# Antibody Fv designs against a bacterial ankyrin repeat protein

An aspartate in a short loop between two helices sits at the centre of this site on a bacterial ankyrin repeat domain-containing protein. Around it lie a serine, a lysine, an arginine, several glutamates and a few hydrophobic side chains.

Target sequence: MGKKKKNLPKNFDELINVGDISALKEVFTRCELDARGGSSKSTALCFYQVPNELVRWLVEQGADINARDNYRKTPLHKHAMSWCGNTELLLDLVQM

Starting Fv: VH: QVQLQESGAELVRPGASVKLSCKASGYTSTDYAMNWVKQRPGQGLEWIGNINLLNGVTNYNQKFKDKATLTVDKSSNTAYIQLSSPTSEDSAVYYCTRAHDLPYYWGQGTTLTVSA VL: DIQLTQSPALMSASPGEKVTMTCSASSSDIPIYWYQQKPRSSPKPWIYLTSELASGVPARFSGSGSGTSYSLTISSMEAEDAATYYCQQIVDLPYTFGGGTKLELK

Predicted complex (target, then binder):
């Protein structure tokens, strides 16, 4: 049985933009829930345009909603700095 | 219930551009990809490309880059595939397919026949 | 591009026989989807994430695999299992299918 990878796949930004939820969920059969990628060493929750359905699913599976990137930003911080719809969902999930 | 409803069978002459449609219903989110798959009679499945129904981003199999154009009408939740300069090699069943949770739902397919 | 190679291209089995068909991937440790297709019908989801049966799929079917080798197994062939089976990967673009294994009733 192979150990799950600590790094998100290099194509993760592309997969986010494709928006195929099955392709996004399958990443986490190969990677840790809190796997990191991009120049900021972000978890999936920190990526702009991450689908709300993936956010809910990752948190339900036990992902750390408060994990900080290399700039010490949480997912809520990063999404609040942009005009994306995930800010309200992340706020609700953090307060649980 | 999630459904993918494809347009009806098409019979076209070589060179006459054709546009096939796939309407998604029963989805509560529009951020899912719609995939297009080609199957020639008696042959296997070929992925043509996909389009993000929310933002219109497209990805093409290199084989189909000069043949197929994918577009979306967000107001009707309908994806389109347009085939340029059809030849007999484009005669096939064209499927749209889209994930729901993990399994993919498939339309019933649209048969395109290109005849002289 | 990730290539998927299915073997055999064609096989036959009598009722009650164990059937195993393979899908070899050019990349390691990727989840594989399987589809069943009968003539004049669209492909049906059969197995996803290598080993998870889709809704309505009989328990005699199983999927397994590791590394670059994946398989679909029927523990005991039934007449209704005669079909063409395709594997697919959705790990990287372009998405790719295997060439198919046609399973015939002997």
């Amino acid at each position: 049985m192979g150990k799950k990878k600590k790094n998100l796949p290099k194509n993760f930004d592309e997969l986010i933009n494709v928006g195929d939820i099955s392709a996004l969920k399958e990443v986490f059969t190969r990677c840790e829930l809190d796997a990191r990628g991009g120049s900021s060493k972000s978890t999936a929750l920190c990526f702009y345009q991450v689908p709300n359905e993936l956010v809910r699913w990752l948190v339900e599976q036990g992902a750390d909603i408060n994990a900080r990137d290399n700039y010490r930003k949480t997912p809520l911080h990063k999404h609040a700095m942009s005009w994306c719809g995930n800010t309200e969902l992340l706020l609700d999930l953090v307060q649980m | 219930q999630v459904q993918l409803q494809e347009s009806g069978a098409e019979l076209v002459r070589p060179g006459a551009s054709v546009k096939l449609s796939c309407k998604a219903s029963g989805y509560t989110s529009t951020d899912y990809a719609m995939n297009w798959v080609k199957q020639r009679p008696g042959q296997g499945l070929e992925w043509i490309g996909n389009i993000n129904l929310l933002n219109g981003v497209t990805n093409y199999n290199q084989k189909f880059k000069d043949k197929a154009t994918l577009t979306v009408d967000k107001s009707s939740n309908t994806a389109y595939i347009q085939l340029s300069s059809p030849t007999s090699e484009d005669s096939a069943v064209y499927y749209c397919t889209r994930a729901h949770d993990l399994p993919y739902y498939w339309g019933q397919g649209t048969t395109l026949t290109v005849s002289a | 591009d990730i290539q998927l190679t299915q073997s055999p291209a064609l096989m036959s089995a009598s009722p009650g026989e164990k059937v195993t068909m393979t899908c070899s991937a050019s990349s390691s440790d990727i989840p594989i989807y399987w589809y069943q297709q009968k003539p004049r019908s669209s492909p049906k989801p059969w197995i996803y994430l290598t080993s998870e049966l889709a809704s309505g799929v009989p328990a005699r079917f199983s999927g397994s695999g590791s590394g670059t080798s994946y398989s679909l197994t029927i523990s005991s062939m039934e007449a209704e299992d005669a079909a063409t089976y395709y594997c697919q990967q959705i790990v990287d673009l372009p998405y790719t299918f295997g060439g198919g294994t046609k399973l015939e009733l002997k």

Binder residues carry HC (heavy chain) or LC (light chain), and residues without a prefix belong to the target. Numbering runs sequentially along each chain. Every structure and every effect on binding here is computed, not measured.

In the starting model, HC Y104 and LC Y95 both hydrogen bond to the central aspartate, D20. HC loops cover the stretch from N17 to K25 and reach E53, while LC loops lie along the helix from S22 to R30 and reach N11 and E14. Each design is built from, and compared with, the best so far, called the working design.

1. Scoring HC N52E/Y104H suggests much poorer binding. HC N52 hydrogen bonds to the backbone of N17 and V18, and HC Y104 lies against D20 and S22. Glutamate lacks the amide donor and histidine has less reach than tyrosine, so either swap could be responsible. The variant cannot be placed reliably, and both are dropped.

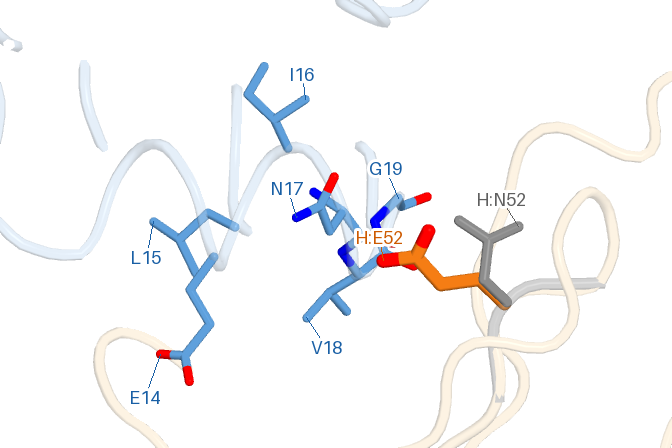
HC N52E near target N17 and V18, with the old side chain gray, the new one orange and the target's residues blue. The close-ups each come from a single predicted structure, whose polar contacts are dashed; the description keeps to bonds found in a majority of the models.

2. What HC D101Y/LC L93N does, basically, is sharply reduce predicted binding. HC D101 forms a salt bridge with K25, and LC L93 rests against E14. The new contacts are uncertain, but losing either the charge pair or the leucine's packing may matter. Neither swap is kept.

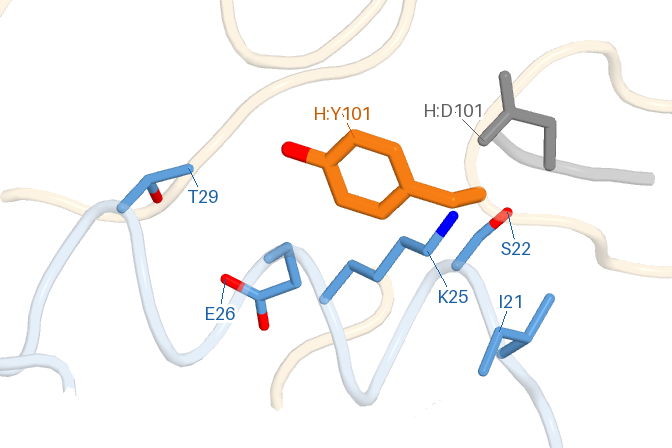
HC D101Y near target S22 and K25.

3. HC V57S/Y104P is expected to weaken binding greatly, and is discarded. HC V57 only grazes N17, so suspicion falls on the proline, which cannot hydrogen bond to D20 and may distort CDR-H3. There is no dependable model of the complex to confirm this.

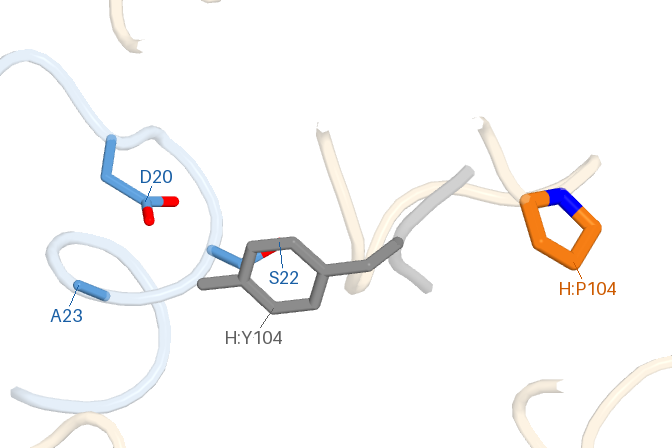
HC Y104P beside target D20, S22 and A23.

4. Scoring HC S29Y/Y104Q points to far weaker binding, so the starting design stays. HC S29 has little contact with E53, and how the variant sits is unresolved. Three different replacements of HC Y104 have now fared badly, hinting that D20 favors the tyrosine's ring and hydroxyl together, though each comes with a second swap.

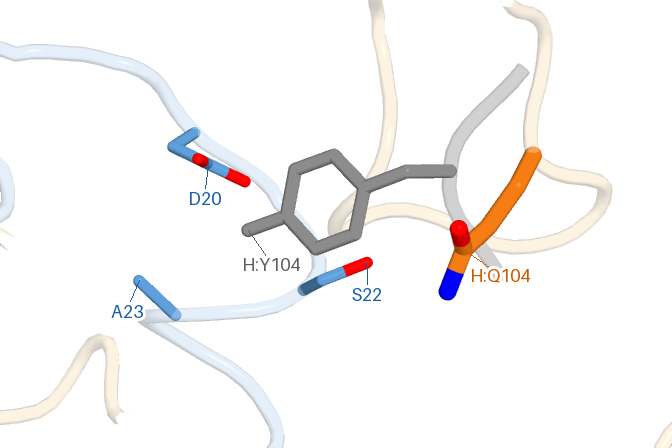
HC Y104Q beside target D20, S22 and A23.

5. What HC D101Y/LC V91N does in the prediction is cut binding steeply. It removes the salt bridge to K25 and alters a valine that touches R30 and bonds to N11 through its backbone. Without a trustworthy pose the two effects cannot be separated, and the pair is set aside.

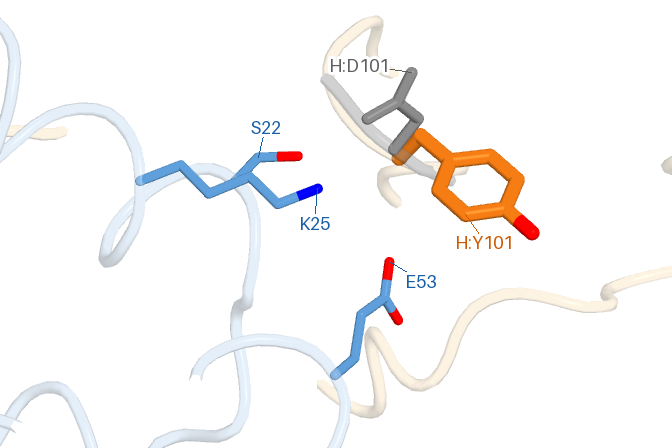
HC D101Y with target S22, K25 and E53.

6. HC D31L/LC D92T is expected to leave binding about as is, and is not adopted. Both aspartates sit near like charges, HC D31 by E53 and LC D92 by E14. The leucine settles against G19, I21, P51 and E53, while the threonine gives up a hydrogen bond to N11. Gains and losses may cancel.

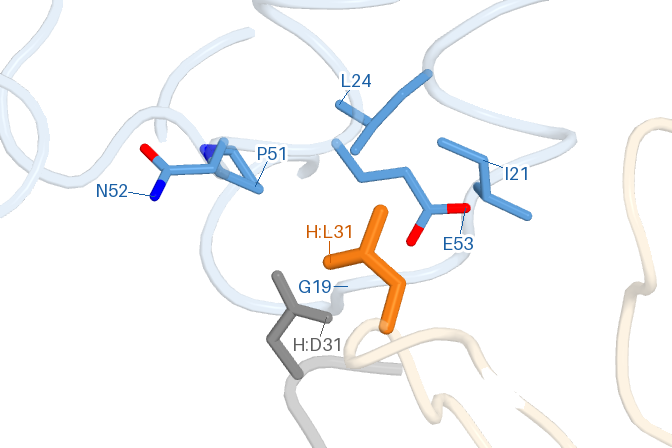
HC D31L among target G19, I21, P51 and E53.

7. Scoring HC D31W/D101L suggests a large loss of binding, and neither swap is retained. No clear placement emerges. Tryptophan removes the like charge near E53 but may be too bulky there, and leucine offers K25 no polar partner.

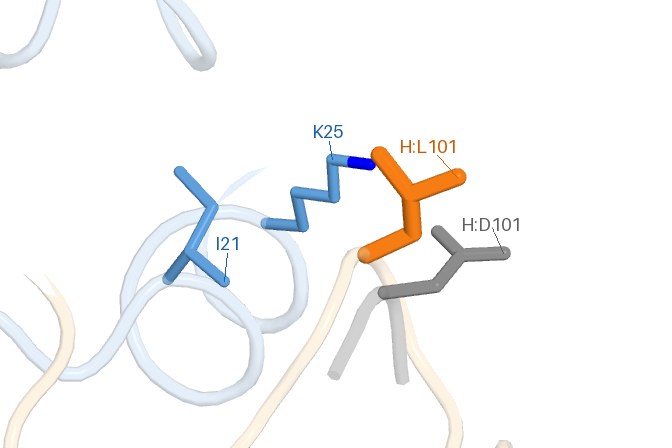
HC D101L near target I21 and K25.

8. What HC D31S/LC V91R does is boost predicted binding, making this the working design. In place of an acid facing E53, HC S31 hydrogen bonds to the backbone of G19 and I21, and its own backbone and that of HC T30 bond to E53. LC R91 trades the valine's backbone bond to N11 for a salt bridge with E26, although it lies close to the positive R30. Some LC packing on E26 and R30 is lost. Either swap could supply the gain.

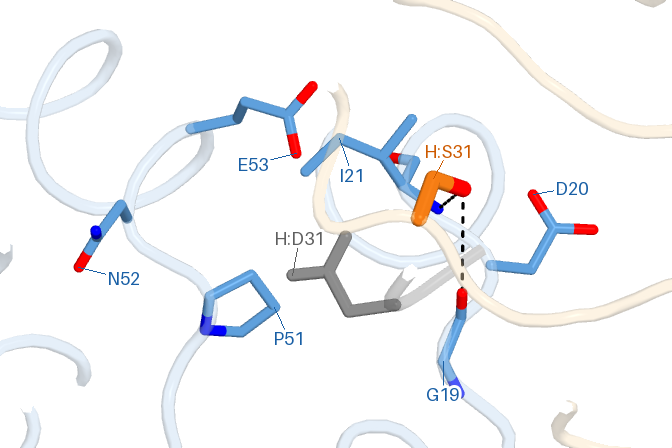
HC D31S with target G19, I21 and E53.

9. HC N52W/L102Y is expected to weaken binding severely, and is dropped. HC N52 bonds to the backbone of N17 and V18, while HC L102 fits against S22 and K25. Large aromatics may crowd these close contacts, but the variant's position is too uncertain to tell.

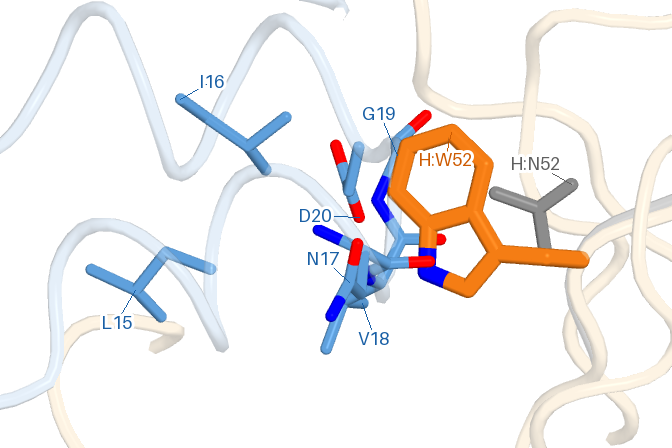
HC N52W near target N17, V18 and G19.

10. Scoring LC P31N/R91A suggests essentially unchanged binding, so the working design stands. LC N31 keeps the proline's contact with E26 and adds a hydrogen bond to T29. LC A91 loses the E26 salt bridge, escapes the like charge of R30 and regains the backbone bond to N11. The arginine therefore looks dispensable, at least in this pairing.

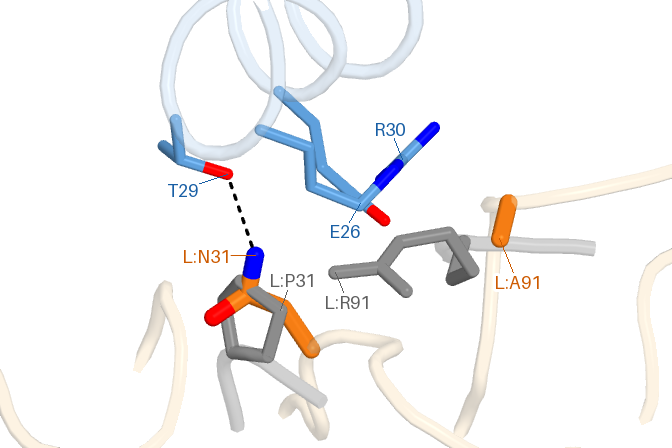
LC P31N/R91A with target E26, T29 and R30.

11. What HC Y32W/D101N does, basically, is leave modelled binding about where it was. HC W32 keeps the backbone bond to G19, and HC N101 replaces the salt bridge to K25 with a hydrogen bond. A small polar partner may thus be enough for that lysine. The swaps are not carried forward.

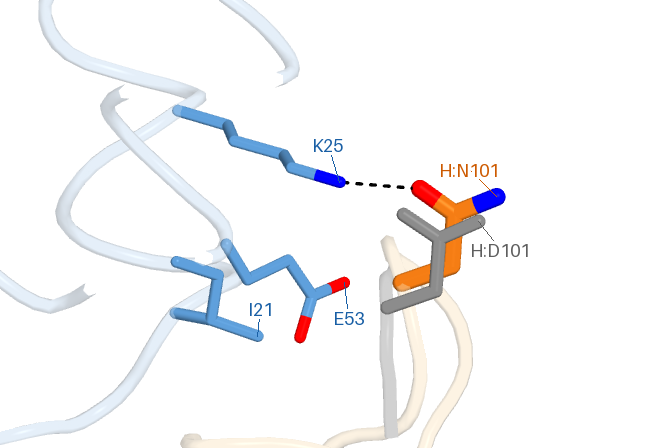
HC D101N with target I21, K25 and E53.

12. HC Y32N/A99S is expected to improve binding, and both swaps join the working design. HC A99 only brushes D20, I21 and S22, whereas serine hydrogen bonds to the side chain and backbone of S22. HC N32 retains the backbone bond to G19 and now also packs there. These gains apparently outweigh the bonds HC S29 and HC T30 lose to E53 and the contact HC A33 loses with V18.

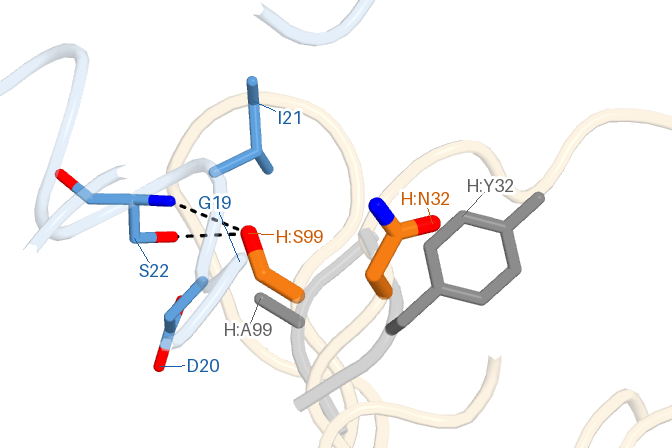
HC Y32N/A99S along target G19, D20, I21 and S22.

13. Scoring HC S31I/LC Y95H indicates much poorer binding, and the pair is discarded. Isoleucine touches P51 but forfeits the serine's bonds to G19 and I21, and neighbouring HC N32 loses its bond to G19. LC H95 hardly reaches D20, to which the tyrosine was bonded. New bonds from HC N35 to D20 and HC S99 to I21 do not seem to compensate.

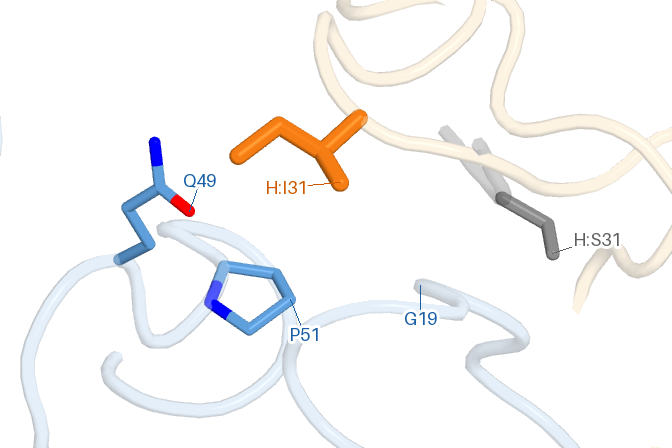
HC S31I with target G19, Q49 and P51.

14. What LC Y33R/R91K does is greatly reduce computed binding, so neither swap stays. In the working design, LC Y33 skims S22 and E26, and LC R91 now simply leans on R30. Positive side chains would seem to suit nearby E26, but the variant has no reliable pose, and the old contacts do not explain the drop.

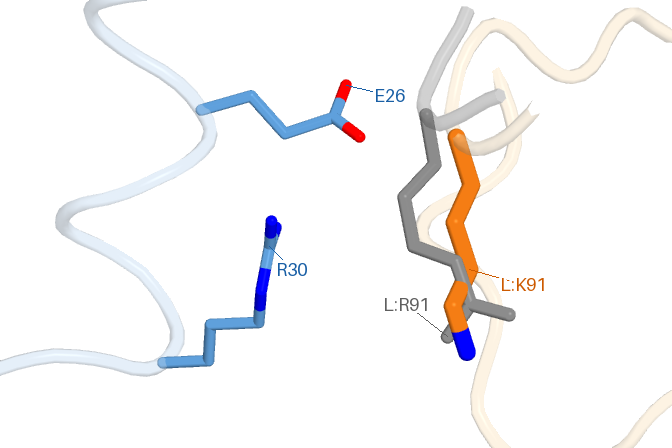
LC R91K near target E26 and R30.

15. HC S99M/LC R91Y is expected to weaken binding drastically, and is set aside. The tyrosine preserves contact with R30, but methionine loses the serine's bonds to S22. Nearby, HC D101 loses its salt bridge, and HC L102 loses its bond to S22 and its packing on K25. The longer side chain plausibly pushes CDR-H3 off the helix.

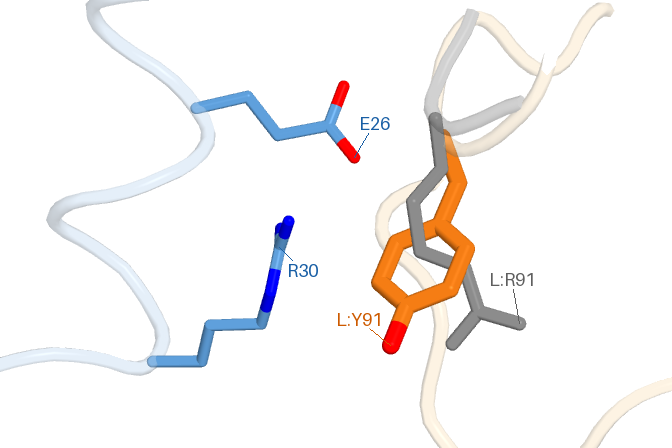
LC R91Y near target E26 and R30.

16. Scoring HC N59S/LC Y33K suggests better binding, and this becomes the working design. Where the tyrosine scarcely met the target, LC K33 hydrogen bonds to S22 and forms a salt bridge with E26. HC position 59 stays at the fringe of V18, so the lysine is the likelier contributor, though it is not tested alone. HC S99 also shifts one bond from S22 to D20, and HC N55 gains one to Q49. The contrast with LC R33 in design 14 could reflect arginine's larger head group or the accompanying swap.

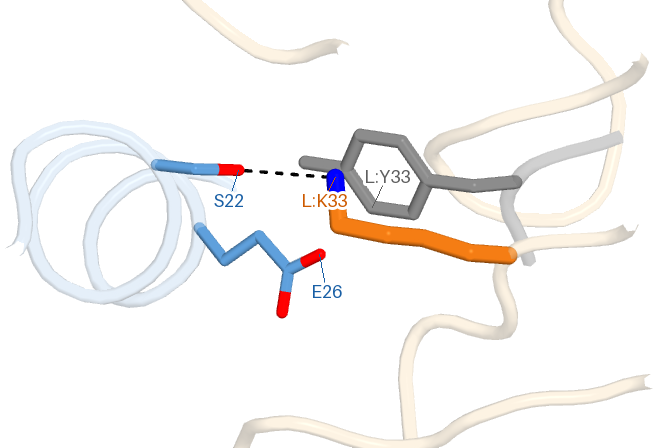
LC Y33K with target S22 and E26.

17. What LC I90D/Y95A does is lower predicted binding by a wide margin, and both swaps are dropped. LC I90 nestles against S22, A23 and E26, and LC Y95 bonds to D20. The new arrangement is uncertain, but adding an acid near E26 while removing a donor to D20 probably suits this acidic patch poorly.

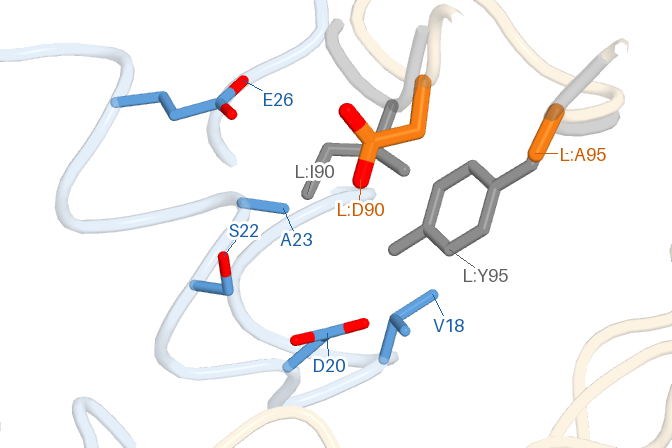
LC I90D/Y95A with target D20, S22, A23 and E26.

The best overall is design 16, which carries HC D31S/Y32N/N59S/A99S and LC Y33K/V91R. It is predicted to bind far better than the starting design, with moderate confidence in the modelled interface.

Final Fv: VH: QVQLQESGAELVRPGASVKLSCKASGYTSTSNAMNWVKQRPGQGLEWIGNINLLNGVTSYNQKFKDKATLTVDKSSNTAYIQLSSPTSEDSAVYYCTRSHDLPYYWGQGTTLTVSA VL: DIQLTQSPALMSASPGEKVTMTCSASSSDIPIKWYQQKPRSSPKPWIYLTSELASGVPARFSGSGSGTSYSLTISSMEAEDAATYYCQQIRDLPYTFGGGTKLELK

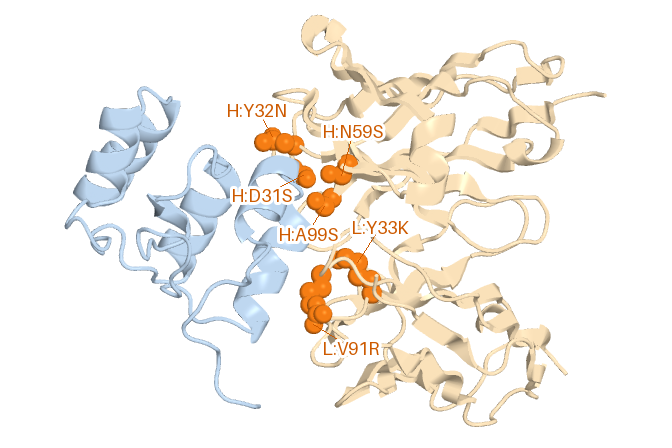
The whole final complex, with the target pale blue, the binder pale orange and the side chains that differ from the start as orange spheres.

The predictions favor a binder that surrounds D20 with hydrogen bond donors: tyrosines at HC 104 and LC 95, supported by HC N35 and HC S99. Small polar residues at HC 31, 32, 52 and 99 suit the exposed target backbone from N17 to S22. Along the helix, they favor aspartate or asparagine at HC 101 facing K25, lysine at LC 33 facing E26, and aliphatic packing from HC L102 and LC I90. LC 91 is less clear, with both arginine and alanine tolerated.

Because every swap comes paired, these preferences are inferences. On that basis, the predictions argue against replacing either tyrosine at D20, adding bulk at HC 52 or HC 99, putting hydrophobic or aromatic residues at HC 101, and placing acids beside E26 or E53.